# Shaping a Minibinder Against a Bacterial Four-Helix Bundle Protein

The starting design is a helical minibinder of 86 residues that lies against a bacterial four-helix bundle protein, reaching both ends of the target's chain and a stretch in between. None of the binders here was made or tested, so every structure and binding effect is a prediction.

Target sequence: MYKTFNQMPIWKQAMNISMKVFKLSDKLPRKEDYGLTSQVRRSANSIGANIAEGFGRKHLKDKKNFYIFARGSVNETIHHLIYGVNIGYFNEDTVDKLIQEIKCLIYEINKVVKTLENWKPKI

Starting binder sequence: DDDDDDDDDDDDHNDALLEAFFEQVMEAAEEDAEDAFKALPKILKAGYKKGLTKKQLHEILQFAAPIFHLDEEDEEEFEEFIKALQ

In silico complex, binder last:
């Protein structure tokens, strides 16, 4: 049994992505400090933060919702990465490799959400 | 109902029974994760005695895994426990 959220492989994947986003965005010009740099770092870090919060939630619906929020943060991170490529800040091949890692994380998040939804009561 | 005998006789009884055990997992998890983890073998064994298949017990285990934060070693242990049920 994982005793803390940081033992979970899914959280470790999220943290690894956050670190790669940090390194990628560290090369951005200072005019982006409160723009793309801040936005992509926040969205990437939110992936792991939402997984950690889901770990601490006892109620199934709350736990599921935080994994859904983590998935939302994944999509926002992808948006910022693509935007950074399109405006010429990020190398396309570098971002494509990172997006492949992010897709692996989406797959793992979707498995958790599906498991928590497989039993769906009718009201 | 009557028209659904070959489907509802088996699937609805097993689905309703399976759902009841999913609810036991959820209720156990809401009390204390450590106590709920210790209760999981009892839940699986009780389900088997009441007529759940080993495939359905694996479904309960898959449902419990993200709720109790089961690691790979825990899941292997419970899979062997289910396999050994008589």
């Amino acid at each position: 049994m994982y005793k803390t959220f940081n033992q979970m492989p899914i959280w470790k994947q999220a943290m690894n992505i956050s670190m790669k986003v940090f390194k990628l965005s560290d090369k951005l010009p200072r005019k982006e400090d409160y723009g793309l740099t801040s936005q992509v770092r926040r969205s990437a870090n939110s992936i792991g933060a939402n997984i950690a919060e889901g770990f601490g939630r006892k109620h199934l619906k709350d736990k599921k919702n935080f994994y859904i929020f983590a998935r939302g943060s994944v999509n926002e991170t992808i948006h910022h990465l693509i935007y950074g490529v399109n405006i010429g800040y990020f190398n396309e091949d570098t971002v494509d490799k990172l997006i492949q890692e992010i897709k692996c994380l989406i797959y793992e998040i979707n498995k958790v959400v599906k498991t928590l939804e497989n039993w769906k009561p009718k009201i | 109902d009557d028209d659904d005998d070959d489907d509802d006789d088996d699937d609805d009884h097993n689905d309703a029974l399976l759902e009841a055990f999913f609810e036991q997992v959820m209720e156990a998890a809401e009390e204390d994760a450590e106590d709920a983890f210790k209760a999981l073998p009892k839940i699986l064994k009780a389900g088997y005695k009441k007529g759940l298949t080993k495939k359905q017990l694996h479904e309960i285990l898959q449902f419990a895994a993200p709720i109790f934060h089961l690691d790979e070693e825990d899941e292997e242990e419970f899979e062997e426990f289910i396999k050994a049920l008589q």

On the binder's first helix, Glu19, Phe22, Glu23 and Met26 gather around target Trp119. Met26 also meets target Leu60, and binder Glu31 makes a backbone hydrogen bond to target Lys58. On the second helix, Glu34 forms a salt bridge with target Lys3, and Phe37 rests on target Met1. On the third, Pro66 lies against target Val112 and Thr115, and Ile67 against target Leu60 and Leu116.

In the following binder loop, His69 pairs backbone to backbone with target Tyr2, nestles against target Tyr2 and Phe55, and hydrogen-bonds to target Lys63. Binder Asp71, in that loop, and Asp74, on the fourth helix, both hydrogen-bond to the backbone of target Met1.

## 1. F37G + D71E

Does F37G + D71E tend to improve or spoil binding?

Result: It is predicted to spoil it. Binder Phe37 and Asp71 both hold target Met1 in the starting design, whereas the mutant cannot be placed reliably on the target. Glycine removes a ring and may loosen the second helix, and the longer glutamate may misplace a hydrogen bond. The starting design remains the best design so far.

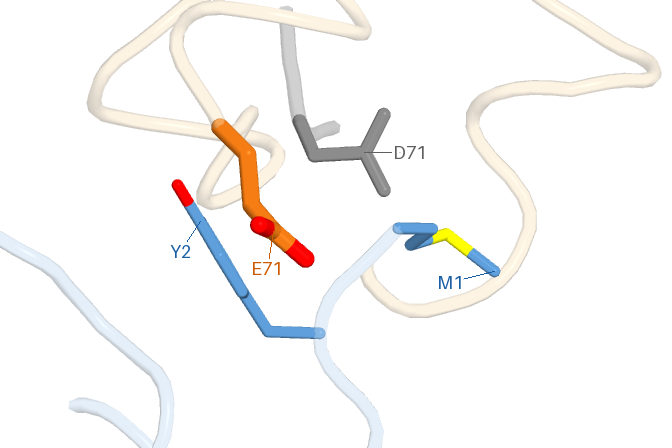
Binder swap D71E, with the old side chain in gray, the new one in orange, and target Met1 and Tyr2 in blue. Dashes in these pictures mark polar contacts in a single prediction; the description keeps to bonds found in a majority of the models.

## 2. Q62D + H69N

Is Q62D + H69N better, worse or a tie?

Result: Worse, by prediction. Binder Gln62 only grazes target Thr115, but His69 is closely engaged with target Tyr2, Phe55 and Lys63. The mutant has no dependable bound arrangement. Asparagine can hydrogen-bond but lacks histidine's ring, a plausible loss beside aromatic neighbours, though the new charge at 62 may also matter.

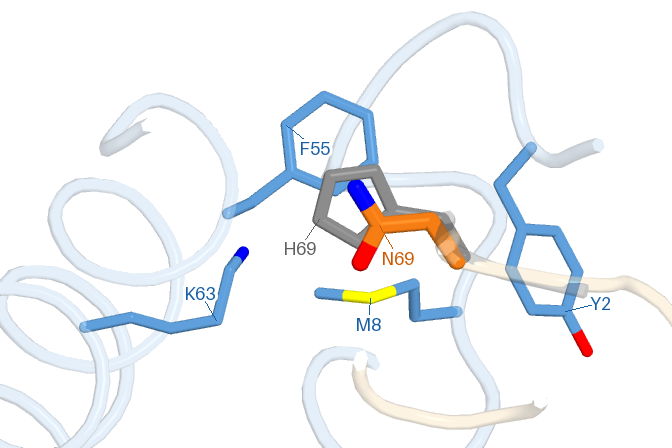
Binder swap H69N with target Tyr2, Met8, Phe55 and Lys63.

## 3. D71Q + E72Q

Would D71Q + E72Q be worth keeping?

Result: No, predicted binding declines. Before the swaps, binder Asp71 bonds to the backbone of target Met1 and leans on target Tyr2, which binder Glu72 just brushes. Afterwards, the binder's position is uncertain. Both swaps remove negative charge near the target's amino terminus, which may prefer acidic partners.

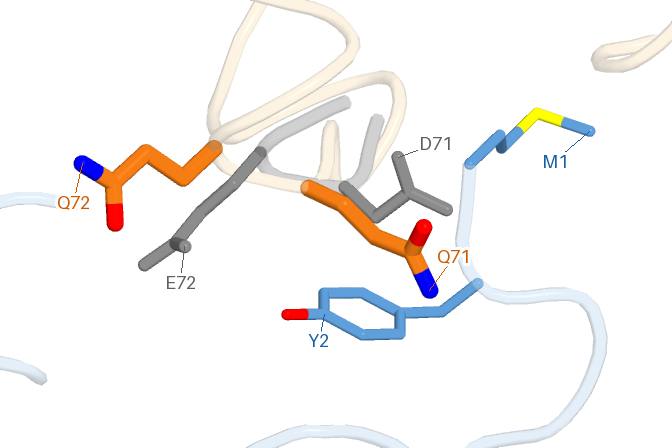
Binder swaps D71Q + E72Q beside target Met1 and Tyr2.

## 4. M26Y + P66K + D74F

Would M26Y + P66K + D74F make the binder better?

Result: Probably not; it looks worse in the prediction, and no clear docking emerges. Tyrosine may crowd the space that binder Met26 fills by target Leu60 and Trp119. Lysine puts a charge where proline meets target Val112, and phenylalanine cannot replace aspartate's hydrogen bond to target Met1. Any of these could contribute.

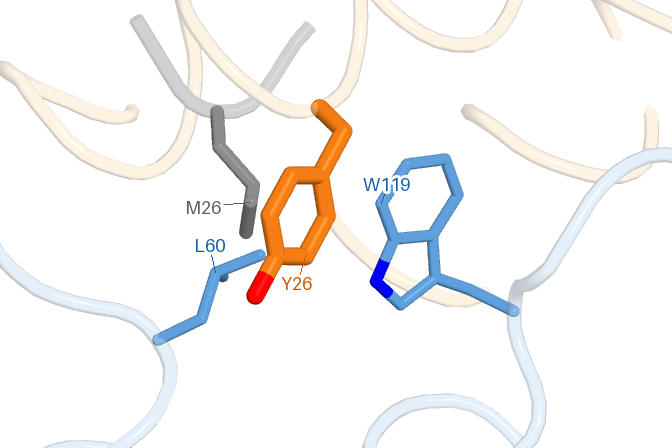
Binder swap M26Y with target Leu60 and Trp119.

## 5. M26V + E30D + D74E

Is M26V + E30D + D74E likely to help or harm binding?

Result: It is expected to harm it. The swaps look conservative, yet the mutant finds no convincing seat. Valine may fall short of target Leu60 and Trp119, which binder Met26 reaches, and lengthening binder Asp74 may disturb its bond to target Met1. Binder Glu30 has only a faint contact with target Lys58 to lose.

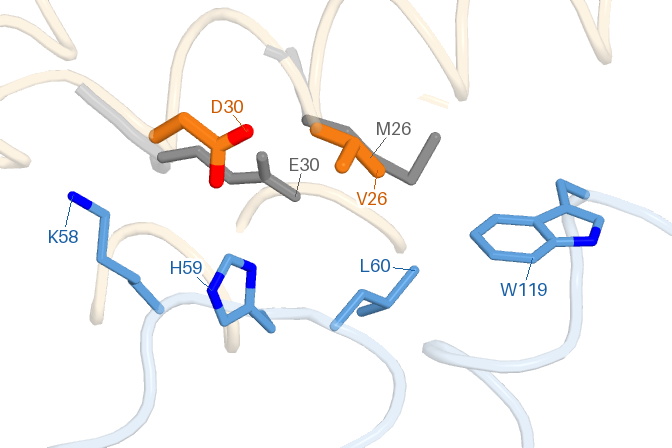
Binder swaps M26V + E30D near target Lys58, His59, Leu60 and Trp119.

## 6. E19I + L70Y

Which tag fits E19I + L70Y: better, worse or tie?

Result: Worse, as computed. Binder Glu19 starts against target Trp119, and Leu70 at the fringe of target Met1 and Tyr2. The mutant's contacts cannot be trusted, so the cause stays open. Branched isoleucine may fit the first helix poorly, or tyrosine may be too bulky for the loop.

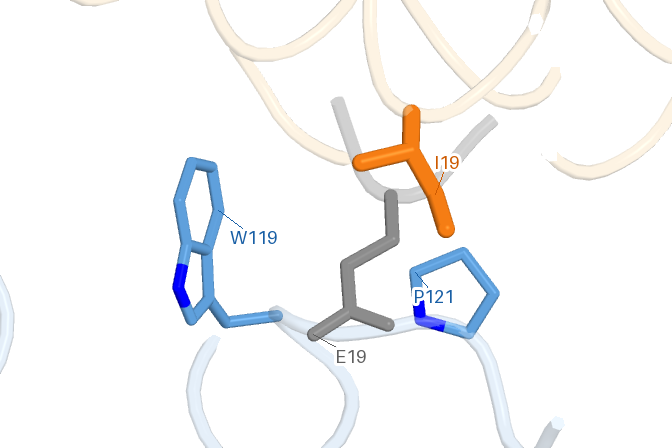
Binder swap E19I beside target Trp119 and Pro121.

## 7. F22K + E34R + I67A

If adopted, would F22K + E34R + I67A earn its place?

Result: No, modelled binding falls, with no well-defined complex. Binder position 22 loses its ring against target Trp119, position 34 reverses the charge that pairs with target Lys3, and position 67 gives up bulk against target Leu60 and Leu116. Each is a plausible cost.

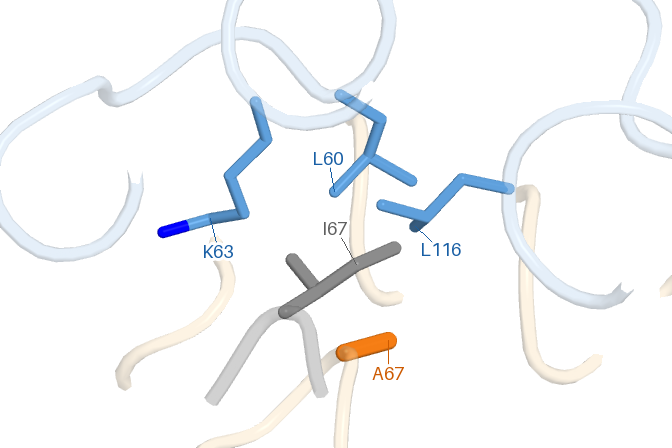
Binder swap I67A with target Leu60, Lys63 and Leu116.

## 8. E19Q + F22Y + K49A

Would E19Q + F22Y + K49A improve the binder?

Result: Probably, yes; predicted binding is better. Binder Glu19 and Phe22 contact only target Trp119, and their replacements keep it. Gln19 adds hydrogen bonds to the backbone of target Asn118 and Lys120 and lies against the latter, while Tyr22 extends to target Asn118. Unlike glutamate, glutamine can donate hydrogen bonds, which may suit exposed backbone. Binder position 49 has no lasting target contact either way. No swap is tested alone, and all three carry forward in the best design so far.

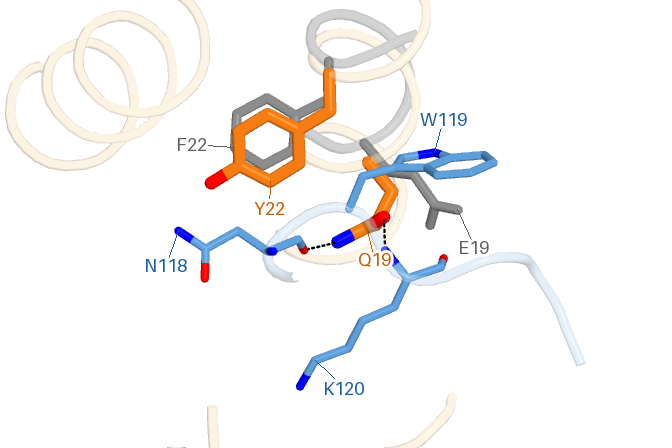
Binder swaps E19Q + F22Y with target Asn118, Trp119 and Lys120.

## 9. E23D + F63L + L70Y

Does E23D + F63L + L70Y tend to strengthen or weaken binding?

Result: It is predicted to weaken it. In the best design so far, Phe63 on the binder's third helix spans target Leu60, Thr115, Leu116 and Trp119. Binder Leu70 rests on target Met1, and Glu23 skims target Trp119. The mutant lacks a reliable placement, perhaps because leucine underfills the ring's space, although L70Y has now appeared in two losing mutants.

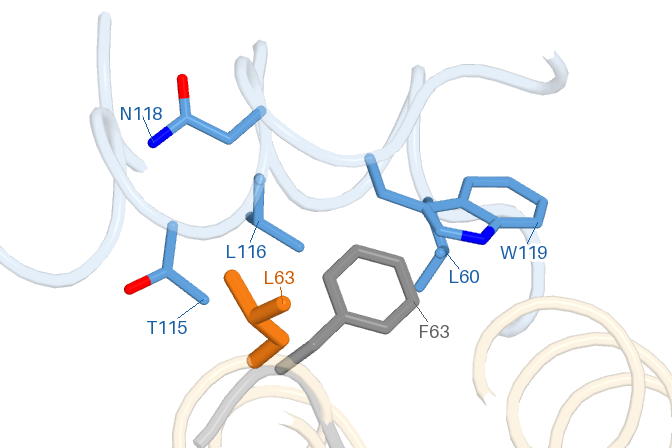
Binder swap F63L among target Leu60, Thr115, Leu116 and Trp119.

## 10. E30D + A33D

Does E30D + A33D come out better, worse or tied?

Result: A predicted tie, so neither swap is kept. Binder Glu30 grazes target Lys58, His59 and Leu60, and the shorter aspartate misses Leu60. Binder position 33 loses its light touch on target Met1. A salt bridge appears between binder Asp32 and target Lys58 without any evident net benefit.

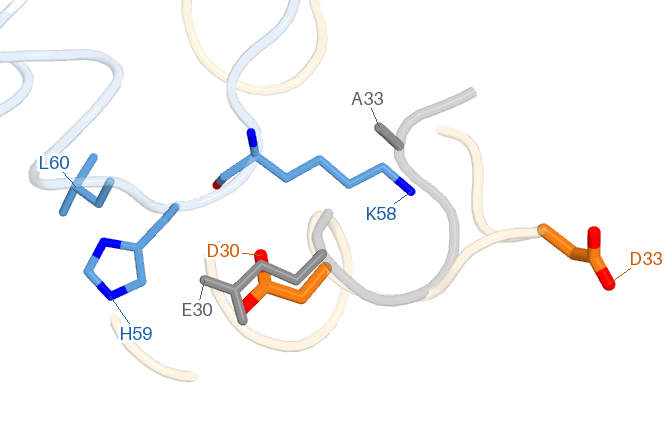
Binder swaps E30D + A33D with target Lys58, His59 and Leu60.

## 11. A33D + P66I

Would A33D + P66I be worth adopting?

Result: Yes, predicted binding improves greatly. In the best design so far, binder Pro66 contacts only target Thr115; Ile66 covers target Val112 and Leu116 as well, although binder Ile67 lets go of target Leu60 and Leu116. Isoleucine offers more nonpolar surface and, unlike proline, a backbone hydrogen to support the helix. Binder Asp33 makes no stable contact and was part of the preceding tie, which hints at position 66 without isolating it. Both swaps carry forward.

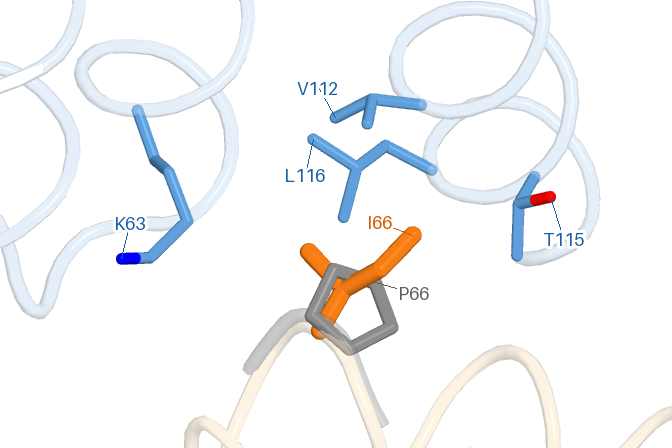
Binder swap P66I with target Lys63, Val112, Thr115 and Leu116.

## 12. A29Q + Y48K

Would A29Q + Y48K give a better binder?

Result: Probably not; predicted binding looks unchanged. Binder Gln29 reaches target Lys58, which alanine does not, and binder Gln19 settles against target Lys120 again. Binder position 48 stays out of steady contact. Extra contact at the edge apparently adds little, and the swaps are left behind.

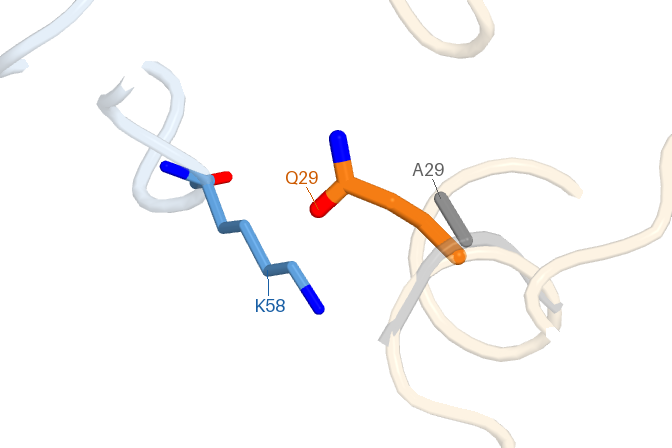
Binder swap A29Q beside target Lys58.

## 13. Q19H + Y22Q + A36V

Should Q19H + Y22Q + A36V improve or spoil binding?

Result: It is predicted to spoil it badly. Binder His19 keeps the hydrogen bond to the backbone of target Lys120 but loses target Asn118 and Trp119. Binder Gln22 retains target Trp119 but also loses Asn118. Elsewhere, binder Phe63 leaves target Leu116 as Ile67 regains target Leu60, and binder position 36 stays marginal to target Met1. A looser hold around target Asn118 may explain the decline.

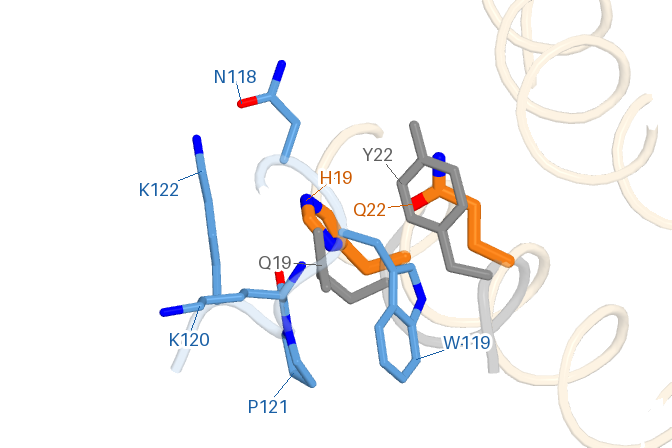
Binder swaps Q19H + Y22Q along target Asn118 through Lys122.

## 14. F37M + F63R + D71L

Better, worse or tie: which describes F37M + F63R + D71L?

Result: Far worse in the prediction, with no credible bound position. Arginine brings charge to the largely nonpolar target patch under binder Phe63, and leucine cannot reproduce binder Asp71's hydrogen bond to target Met1. Either could be costly. Binder Phe37 has only slight contact with target Met1 by this stage.

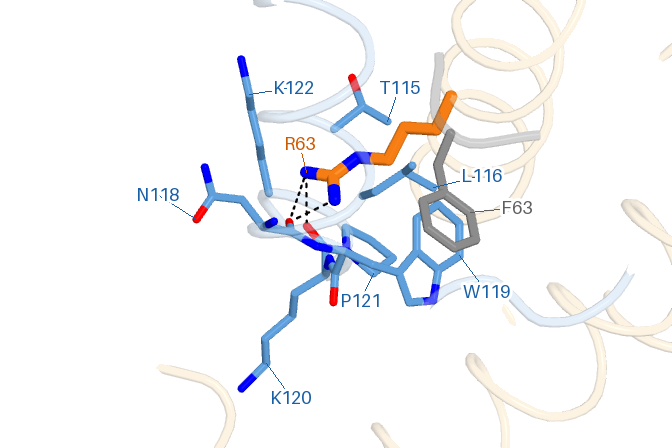
Binder swap F63R with target Thr115, Leu116, Asn118 and Trp119.

## 15. M26E + Q62D

Is M26E + Q62D worth keeping for binding's sake?

Result: No, computed binding declines. Binder Glu26 still meets target Leu60 and Trp119, and position 62 still skims target Thr115, but a carboxylate probably suits nonpolar neighbours less than methionine does. Other contacts shift both ways: binder Glu23 loses target Trp119 and Phe63 loses target Thr115, while Gln19 gains packing with target Lys120 and Ile67 with target Leu60.

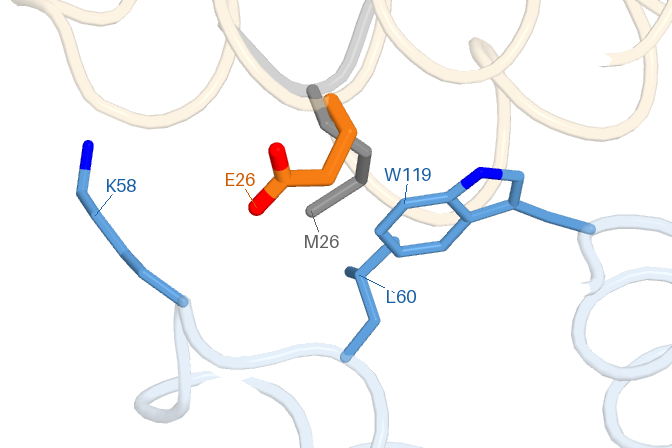
Binder swap M26E near target Lys58, Leu60 and Trp119.

## 16. Y22L + H69I + D74Y

Would Y22L + H69I + D74Y make the binder better?

Result: Probably not; it looks far worse as modelled, and its docking is unresolved. Leucine removes the binder's ring from target Asn118 and Trp119. Isoleucine cannot make histidine's side-chain hydrogen bond to target Lys63, and tyrosine replaces the compact acid at target Met1. Disturbing both ends of the interface together may account for the size of the drop.

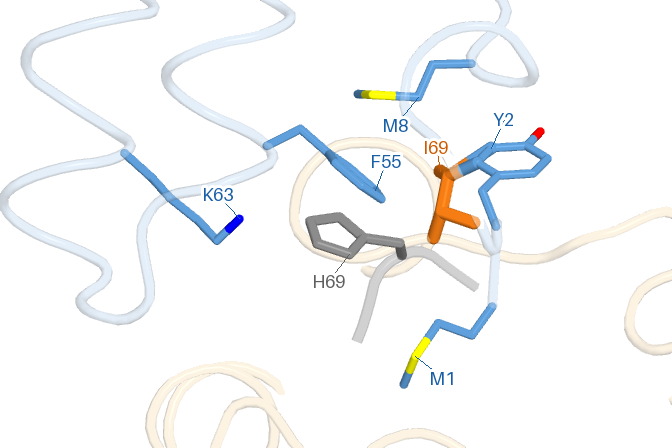
Binder swap H69I among target Met1, Tyr2, Met8, Phe55 and Lys63.

## 17. I66A + D71S + E72H

Does I66A + D71S + E72H tend to help or hurt binding?

Result: It is expected to hurt it severely. Binder Ala66 keeps target Leu116 but loses Val112 and Thr115. Binder Ser71 stays on target Tyr2 without the hydrogen bond to target Met1, which binder Leu70 also releases. Binder position 72 remains peripheral to target Tyr2. New contacts, from binder Asp33 to target Met1 and Lys58 and from His69 to target Met8, apparently fail to compensate.

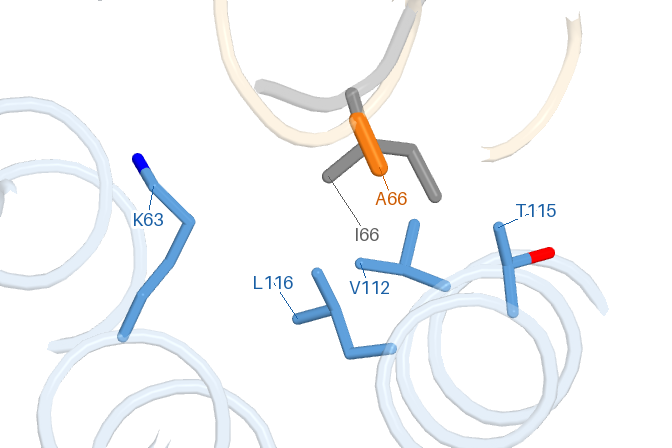
Binder swap I66A with target Lys63, Val112, Thr115 and Leu116.

## 18. I66M + E72Y

Is I66M + E72Y better, worse or a tie?

Result: Far worse, by prediction. Binder Ile66 covers target Val112, Thr115 and Leu116, whereas the mutant has no trustworthy fit. Methionine is also nonpolar, so isoleucine's compact, branched shape may matter. Replacing binder Glu72 near target Tyr2 could also be responsible.

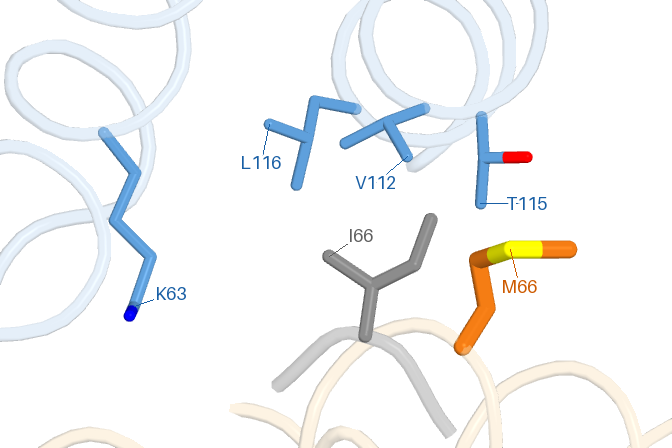
Binder swap I66M with target Lys63, Val112, Thr115 and Leu116.

## What this target wants from a binder

The best design overall is mutant 11, which carries E19Q + F22Y + A33D + K49A + P66I. It is predicted to bind far better than the start, with a confidently modelled interface.

Final binder sequence: DDDDDDDDDDDDHNDALLQAFYEQVMEAAEEDDEDAFKALPKILKAGYAKGLTKKQLHEILQFAAIIFHLDEEDEEEFEEFIKALQ

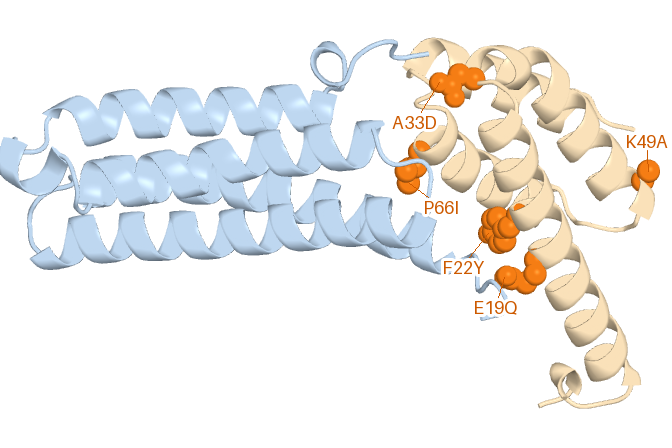
The final complex, with the target in pale blue, the binder in pale orange, and side chains that differ from the start as orange spheres.

The predictions favor a nonpolar centre, with binder Met26, Phe63 and Ile66 covering target Leu60, Val112, Thr115, Leu116 and Trp119. Beside it, they favor an amide at binder position 19 to hydrogen-bond with the target's backbone, and a tyrosine ring at 22 against target Asn118 and Trp119. Around the target's amino terminus, they favor the binder's original residues: histidine at 69, leucine at 70, and short acids at 71 and 74.

Mutants fare worse when they put charge in the nonpolar centre, shrink binder position 63 or 66, remove the ring at 22, or alter the residues holding target Met1 and Tyr2. Added contacts with target Lys58 bring no clear predicted gain. Because every mutant combines swaps, these preferences for single positions remain inferences.